Engineer: Which surface of the target does the binder cover?

Analyst: It lies along an exposed helix and reaches across neighboring strands and loops of ribosomal-protein-alanine N-acetyltransferase from Pseudonocardiaceae. All structures and binding outcomes here are computed predictions, not measurements.

Engineer: The target sequence is: MHSWSTTVRVRSLASAAARRLRPEHPGWPAVLGPELDQGRRLRLRPPRAEDAADWAAAVLADRDLLEPWWPSSEQSWAERADEARWRERGWSAARAARNGYLVPLVIEVDGSFGGEMVLDRVDRANGTAELGAWVASAFHGTSVARRSLRLMVRHAFTEVGLRRIVAPVGVGNRAARLVLARNGFHKEGVLREHMHVGGRLLDHELWSLLPGDVDWL

The starting minibinder, 64 residues long, is: MFFSFSFYYAFEEFYEYNKDKISRVIKDRDFDDDDDDDDDDDDENELYNEFLAFLRLKYGIILD

Computed backbone of the complex, before any changes:
């Protein structure tokens, strides 16, 4: 039995040319929310070129919180927190999203840039993806991280159609561990020497989530 | 904060070897315009295909 999804439905006039089109993948494009939380309007939406200045300012300001867990590079932090880098990443991310590999979303809080939430390595055949995220320090100590995560997890298990989400966390990253644990993720083990981050090769804890692990979906 | 941006990790590495070409080809392009025009820039397509090849050869990641 074949069923239609309104988000991926191709109009009948274009069905004969479907090979030439870049079909939408389940769950992309996406706008999640808005949600109101104590007067704060939260949504997750696709990246925009005009995010560049706000992204660069946030990344530059948050160096001490981000750099220890960010992929290692020979470039200085200022070179990496550049508006051109946002546009270059955004260019490749938009193409990967159209191809179904990535679900890249910006966390937006009351219209302001609040961070990024990304499903990465989307494997639709196996129903899995990796979760990556960061929240701008202006929103630490609020519900933004928790609510953004729940919006993305719901999207992942419903619209994207995943059965399992994983999140590798650099050992020592207590803030990330706490957010994951508090939202139903289970630690499965340690990936030895998993990734070179913050100028050193670091073990990562592997955390995972299945749909049955949470009751807030 | 946790970061598992395998895509961005791979792109950062690709960038290290290709930064002049990336800078030249991409510039201030508006990546969020919904432009379905078939007049894709040959240089843009070549650059993206190079990145796809990089993903496949080094990380075993296949997008197409």
């Amino acid at each position: 039995m074949h069923s239609w999804s309104t988000t991926v439905r191709v109009r009948s006039l274009a069905s004969a040319a479907a090979r030439r089109l870049r079909p939408e993948h389940p769950g992309w494009p996406a706008v999640l929310g808005p949600e109101l939380d104590q007067g704060r309007r939260l949504r997750l939406r696709p990246p925009r070129a005009e995010d560049a200045a706000d992204w660069a300012a946030a990344v530059l300001a948050d160096r001490d919180l981000l750099e220890p867990w960010w992929p290692s590079s020979e470039q200085s932090w200022a070179e990496r927190a550049d508006e051109a880098r946002w546009r270059e990443r955004g260019w490749s991310a938009a193409r990967a999203a159209r191809n179904g590999y990535l679900v890249p979303l910006v966390i937006e809080v009351d219209g302001s840039f609040g961070g990024e939430m990304v499903l990465d390595r989307v494997d639709r055949a196996n129903g899995t993806a990796e979760l990556g995220a960061w929240v701008a320090s202006a929103f630490h100590g609020t519900s933004v991280a928790r609510r953004s995560l729940r919006l993305m997890v719901r999207h992942a298990f419903t619209e994207v159609g995943l059965r399992r989400i994983v999140a590798p966390v650099g050992v020592g990253n207590r803030a990330a561990r706490l957010v994951l644990a508090r939202n139903g993720f289970h630690k499965e083990g340690v990936l030895r020497e998993h990734m070179h981050v913050g100028g050193r090769l670091l073990d990562h804890e592997l955390w995972s989530l299945l749909p049955g692990d949470v009751d807030w979906l | 904060m946790f970061f598992s941006f395998s895509f961005y990790y791979a792109f950062e590495e690709f960038y290290e070897y290709n930064k002049d070409k990336i800078s030249r080809v991409i510039k201030d392009r508006d990546f969020d315009d919904d432009d379905d025009d078939d007049d894709d820039d040959d240089d843009e397509n070549e650059l993206y295909n190079e990145f796809l090849a990089f993903l496949r050869l080094k990380y075993g990641i296949i997008l197409d």

The first step mutates both ends of the binder. Do M1→N and L63→Q give the target a stronger partner?

Analyst: No, a weaker one is predicted, so the start remains the parent sequence. Binder M1 rests against target W134 and V135, and binder L63 against target Y101. Neither polar replacement can be placed reliably. Lost hydrophobic contact is a plausible cause, but neither mutation can be blamed alone.

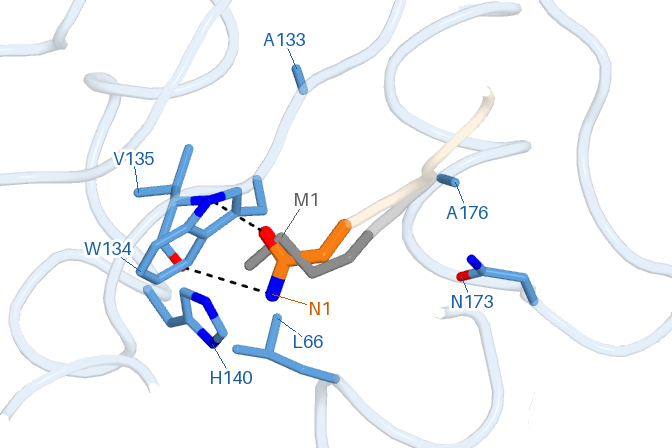
M1→N near target W134, V135 and N173, with the old side chain gray, the new one orange and target residues blue. These views use one predicted model apiece and draw its polar contacts as dashes; some don't hold up in repeat predictions, and the text doesn't count them.

Engineer: Classify the effect of Y48→W on affinity: enhancing, neutral or detrimental?

Analyst: Enhancing, by prediction, and it enters the parent sequence. In the binder's third helix, tyrosine touches target W91 and R95 and hydrogen-bonds to the backbone of A96. Tryptophan gives up that bond but lies against all three, plus target S92. Its broader ring probably covers this helix face better.

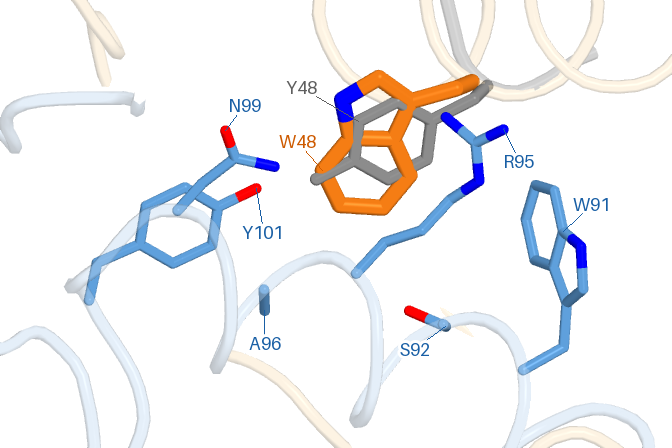
Y48→W beside target W91, S92, R95 and A96.

Engineer: If we swap in S6→K and L63→V, does the binder hold on any differently?

Analyst: Not really; the modelled hold is similar, and neither is kept. Lysine, in the binder's first helix, retains the backbone hydrogen bond to target D120 and reaches M195, but brings its positive charge near target R121. Those effects may cancel. Valine touches target Y101 as leucine does.

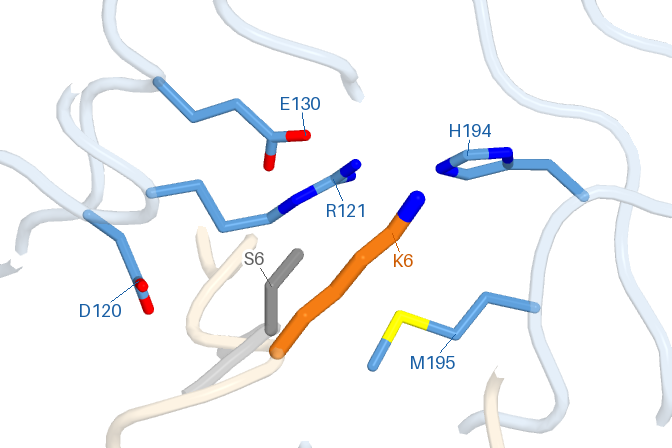
S6→K near target D120, R121 and M195.

Engineer: Claim: D33→M makes a better binder than the parent sequence. Agree or disagree?

Analyst: Agree, it is predicted to bind better, and it is kept. The loop aspartate has no stable partner, whereas methionine settles among target W28, P46, P47, A93 and A94. A flexible, nonpolar side chain seems to suit this hydrophobic pocket, where a charge would be costly to bury.

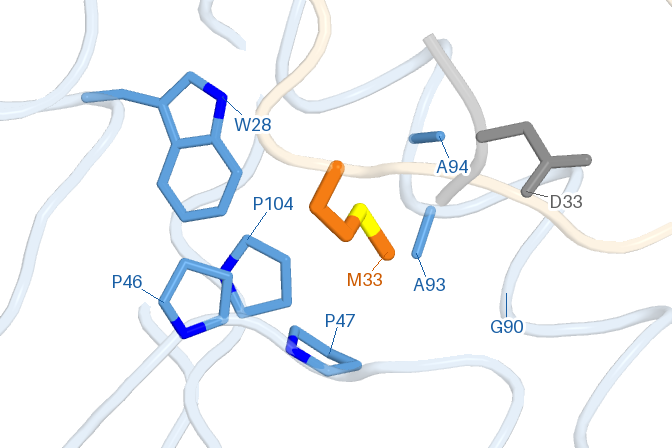
D33→M among target W28, P46, P47, A93 and A94, with the old binder laid onto the new pose.

Engineer: Do I26→L, D34→F and D39→E together give the target a stronger partner?

Analyst: Yes, a stronger one in the prediction, and all three carry forward. At binder loop position 34, aspartate only grazes target P29, while phenylalanine packs against it, as aromatic rings often do with proline. Leucine keeps isoleucine's contacts with target E88 and W91, and neither acid at binder position 39 has a steady partner here. The ring is a tempting explanation, but this step doesn't isolate it.

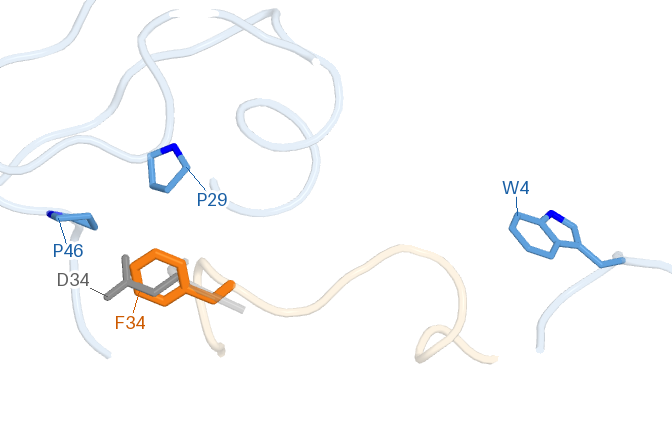
D34→F near target W4, P29 and P46.

Engineer: How would you classify the effect of D30→F on affinity?

Analyst: Detrimental, as computed, so aspartate stays. This loop position trades contact with target A49 for R87. Meanwhile binder L26 loses target E88, and binder F31 loses target W91, suggesting that the new ring unsettles its neighbors.

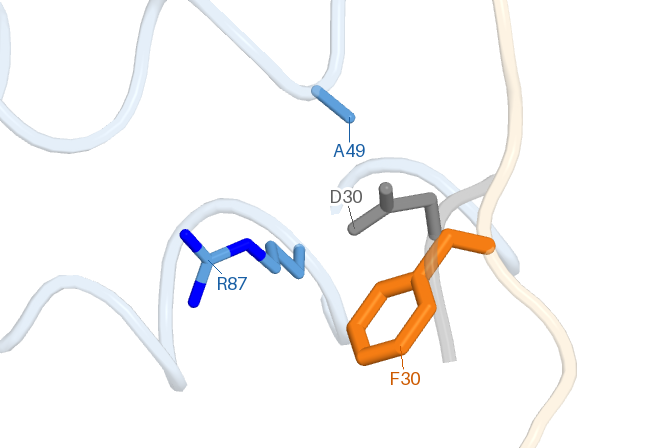
D30→F near target A49 and R87.

Engineer: With I22→K swapped in, does the hold change?

Analyst: Yes, it is expected to loosen, and the mutation is dropped. Isoleucine in the binder's first helix leans on target E88. Lysine could in principle pair with that acid, yet it finds no lasting contact. Compact nonpolar packing appears more useful here than an opposite charge.

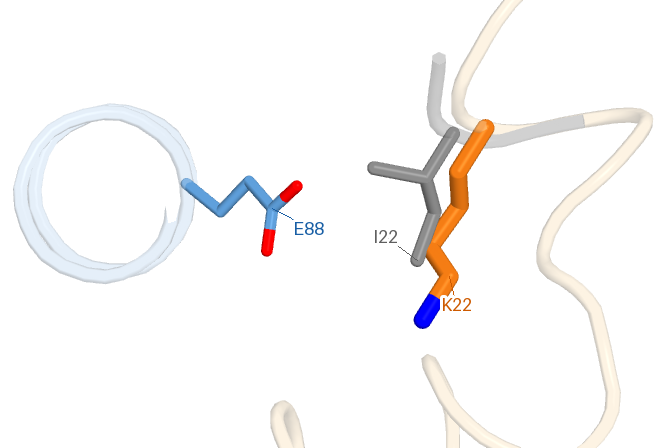
I22→K near target E88.

Engineer: Claim: F5→S improves on the parent sequence. Agree?

Analyst: Agree, predicted binding improves, and serine is adopted. Phenylalanine, just before the binder's first helix, touches target M195; serine instead hydrogen-bonds to target D120. Binder S6 gains a backbone bond to that same aspartate, and binder Y9 takes up the contact with target M195. A small polar residue may let this segment seat more closely.

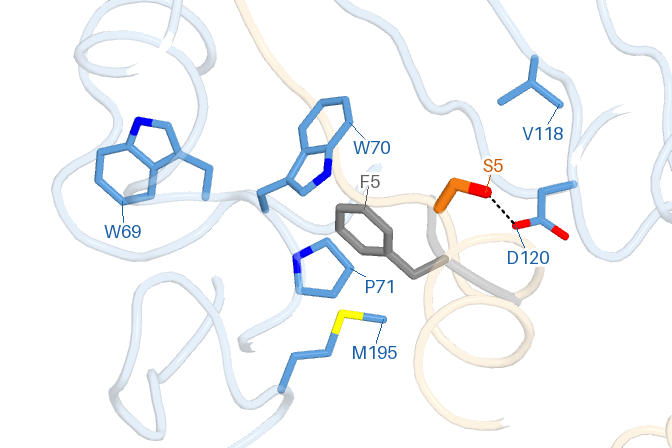
F5→S near target W70, D120 and M195.

Engineer: Could you check whether S6→T, I22→V and E44→M make a stronger partner?

Analyst: They do in the model, and all join the parent sequence. Threonine keeps serine's contacts with target D120, R121 and E130, adding a backbone bond to E130 and packing against M195, plausibly through its extra methyl group. Valine still meets target E88, while methionine, like the glutamate it replaces, only brushes target W91 and R95. Their separate contributions are unresolved.

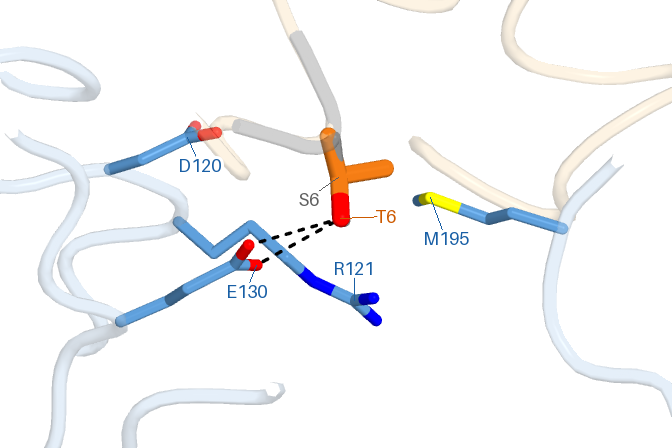
S6→T among target D120, R121, E130 and M195.

Engineer: Are F3→K and W48→M enhancing, neutral or detrimental?

Analyst: Detrimental, with a large predicted loss, and both are discarded. Binder F3 nestles among target W70, E116, G132, A133 and W134, with a backbone bond to A133. Lysine leaves these for a salt bridge with target E130 and contact with P168. Methionine keeps target W91 and R95 but loses S92 and A96. The salt bridge apparently cannot repay the removal of both aromatic rings.

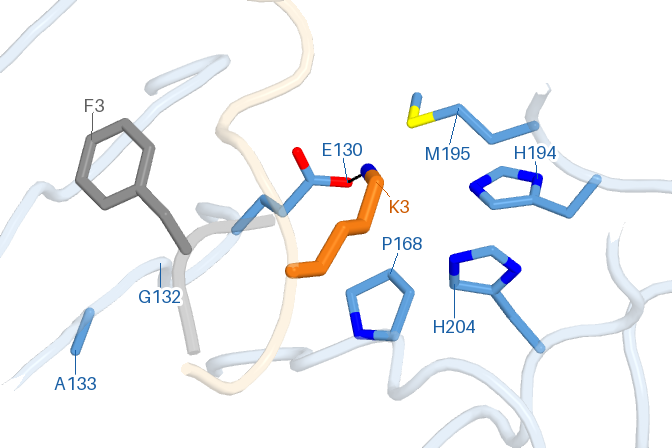
F3→K near target E130, A133 and P168.

Engineer: If we swap in F11→I, L26→G and N45→G, is the grip any different?

Analyst: Yes, the computed grip is far weaker, so the parent sequence stands. Binder F11 spans target E88, R89, W91 and S92, while isoleucine reaches only S92. Glycine at binder position 26 loses target W91 and scarcely meets E88, and removing binder N45 costs a hydrogen bond to target R95. Both glycines may also destabilize their helices, though the causes can't be separated.

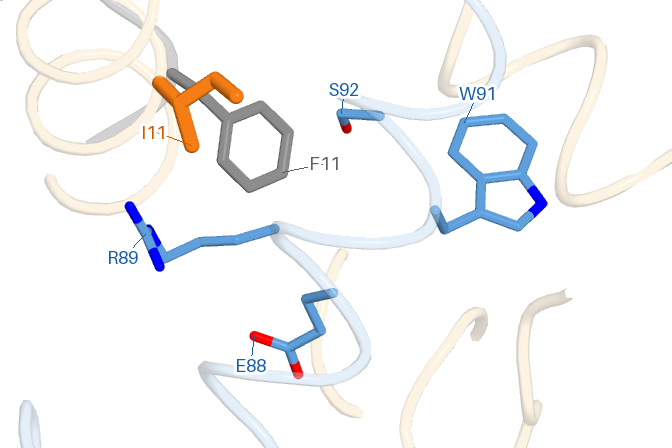
F11→I beside target E88, R89, W91 and S92.

Engineer: Claim: R29→Y with L63→I binds better. Agree or disagree?

Analyst: Agree, according to the prediction, and both are retained. The loop arginine barely reaches target R87, whereas tyrosine lies against target W91. Isoleucine keeps target Y101 and exchanges A96 for N99. Added aromatic packing may help, but either mutation could contribute.

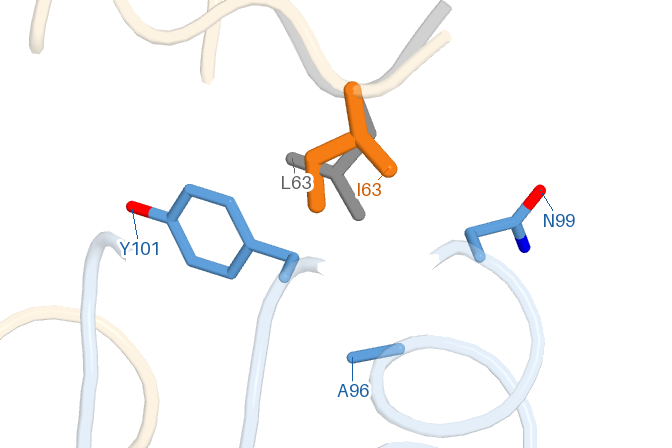
L63→I near target A96, N99 and Y101.

Engineer: Does the target get a stronger partner from F7→A, E12→D and L26→F?

Analyst: No, a weaker one is expected, and none is kept. Alanine retains target Y101 and the backbone bond to D120, but loses the ring's contacts with S92, A96 and L102. The shorter acid trades salt bridges with target R80 and R85 for one with R89. Phenylalanine meets target E88 and W91 just as leucine does. Reduced reach at binder positions 7 and 12 may explain the result.

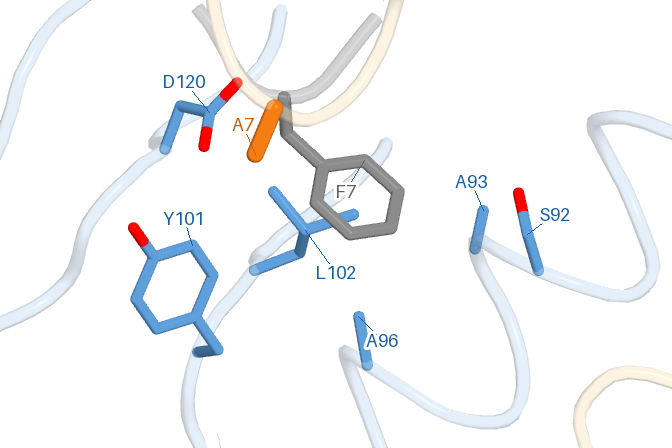
F7→A among target S92, A96, Y101 and L102.

Engineer: Classify F2→Y together with F34→Y.

Analyst: Neutral for predicted affinity, so both phenylalanines stay. Binder F2 sits against target L131, A133, A176 and L180. Tyrosine moves to target L66, W69, W70 and W134, while binder F3 takes over much of the vacated patch, perhaps compensating. At binder position 34, either ring contacts target P29 and P46.

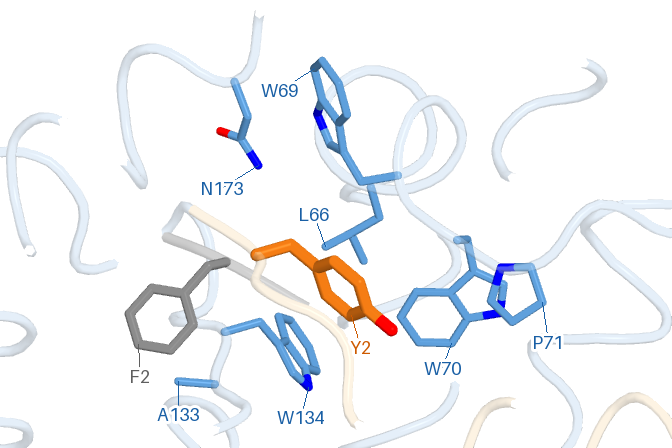
F2→Y near target L66, W69, W70 and W134.

Engineer: Does swapping in M1→I and F3→V alter the hold?

Analyst: Not really; it is modelled as about equal, and the parent sequence is unchanged. Binder position 1 trades a backbone bond with target A176 for packing on V179. Valine leaves target W69, W70 and W134 for G132, A167 and P168, bonding to the A133 backbone. Binder F2 picks up target W70 and W134, so a neighboring ring may cover the loss.

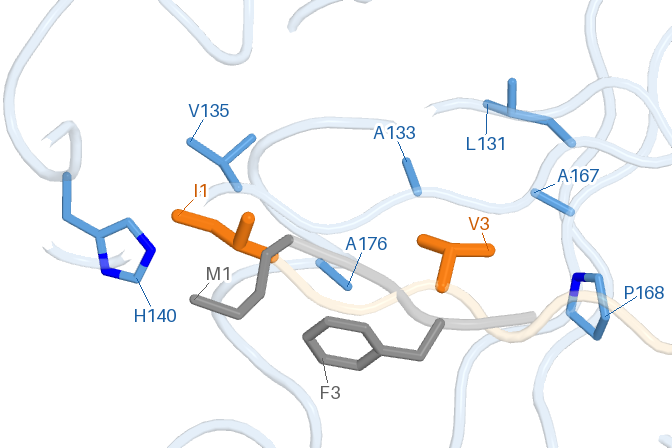
F3→V and M1→I near target A133, P168 and A176.

Engineer: Claim: D64→Y gives a better binder. Do you agree?

Analyst: Disagree; predicted binding is about equal, and aspartate remains. Either residue at the binder's end only skims target N99, so the ring seems to have little to pack against.

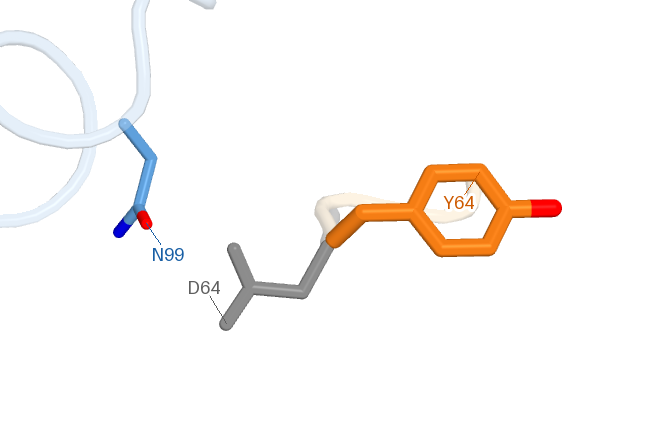
D64→Y near target N99.

Engineer: Does Y9→I offer the target a stronger partner?

Analyst: No, an equivalent one by prediction, and tyrosine stays. In the binder's first helix, it touches target P71, M195, H196 and V197 and hydrogen-bonds to the H196 backbone. Isoleucine keeps only P71 and M195. The contacts don't clearly explain why that loss costs so little.

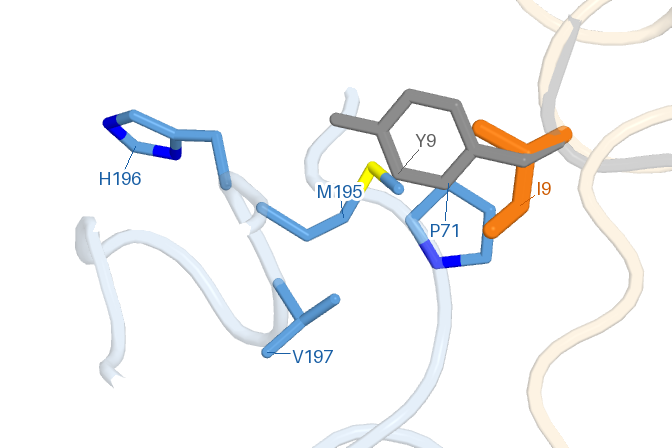
Y9→I beside target P71, M195, H196 and V197.

Engineer: Which design comes out best overall?

Analyst: The parent sequence carrying F5→S, S6→T, I22→V, I26→L, R29→Y, D33→M, D34→F, D39→E, E44→M, Y48→W and L63→I. It is predicted to bind far better than the start, with a confidently modelled interface.

Its sequence is: MFFSSTFYYAFEEFYEYNKDKVSRVLKDYDFDMFDDDDEDDDDMNELWNEFLAFLRLKYGIIID

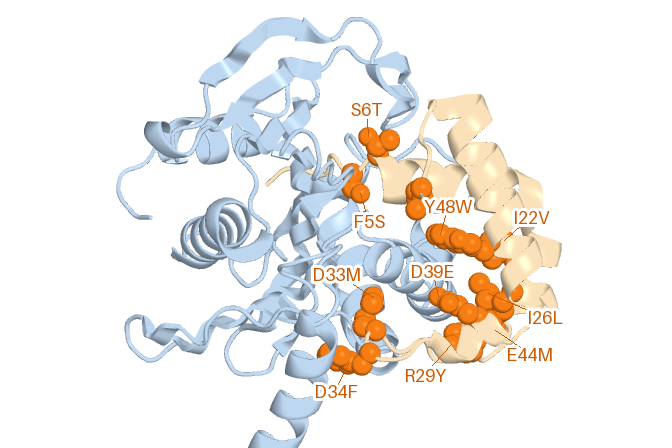
The whole final complex, with the target pale blue, the binder pale orange and side chains that differ from the start as orange spheres.

Engineer: What does this target want from a binder?

Analyst: The predictions favor broad nonpolar coverage of the target helix around W91, supplied by binder F7, F11, L26, Y29, F31 and W48. The clearest evidence comes from single mutations in the binder: tryptophan at 48, methionine at 33 for the pocket by target W28 and P47, and serine at 5 to bond with target D120.

With less certainty, they favor binder threonine at 6 beside target E130, glutamate at 12 reaching target R80 and R85, and a ring at 34 against target P29. Binder positions 2 and 3 appear to suit hydrophobic residues with at least one aromatic between them, while 9 and 64 tolerate the changes tried.

They disfavor lysine in place of compact nonpolar packing at binder position 22, and phenylalanine at 30. The largest predicted losses come from combinations that strip aromatic rings from the interface while introducing lysine at a hydrophobic site or glycine into helices.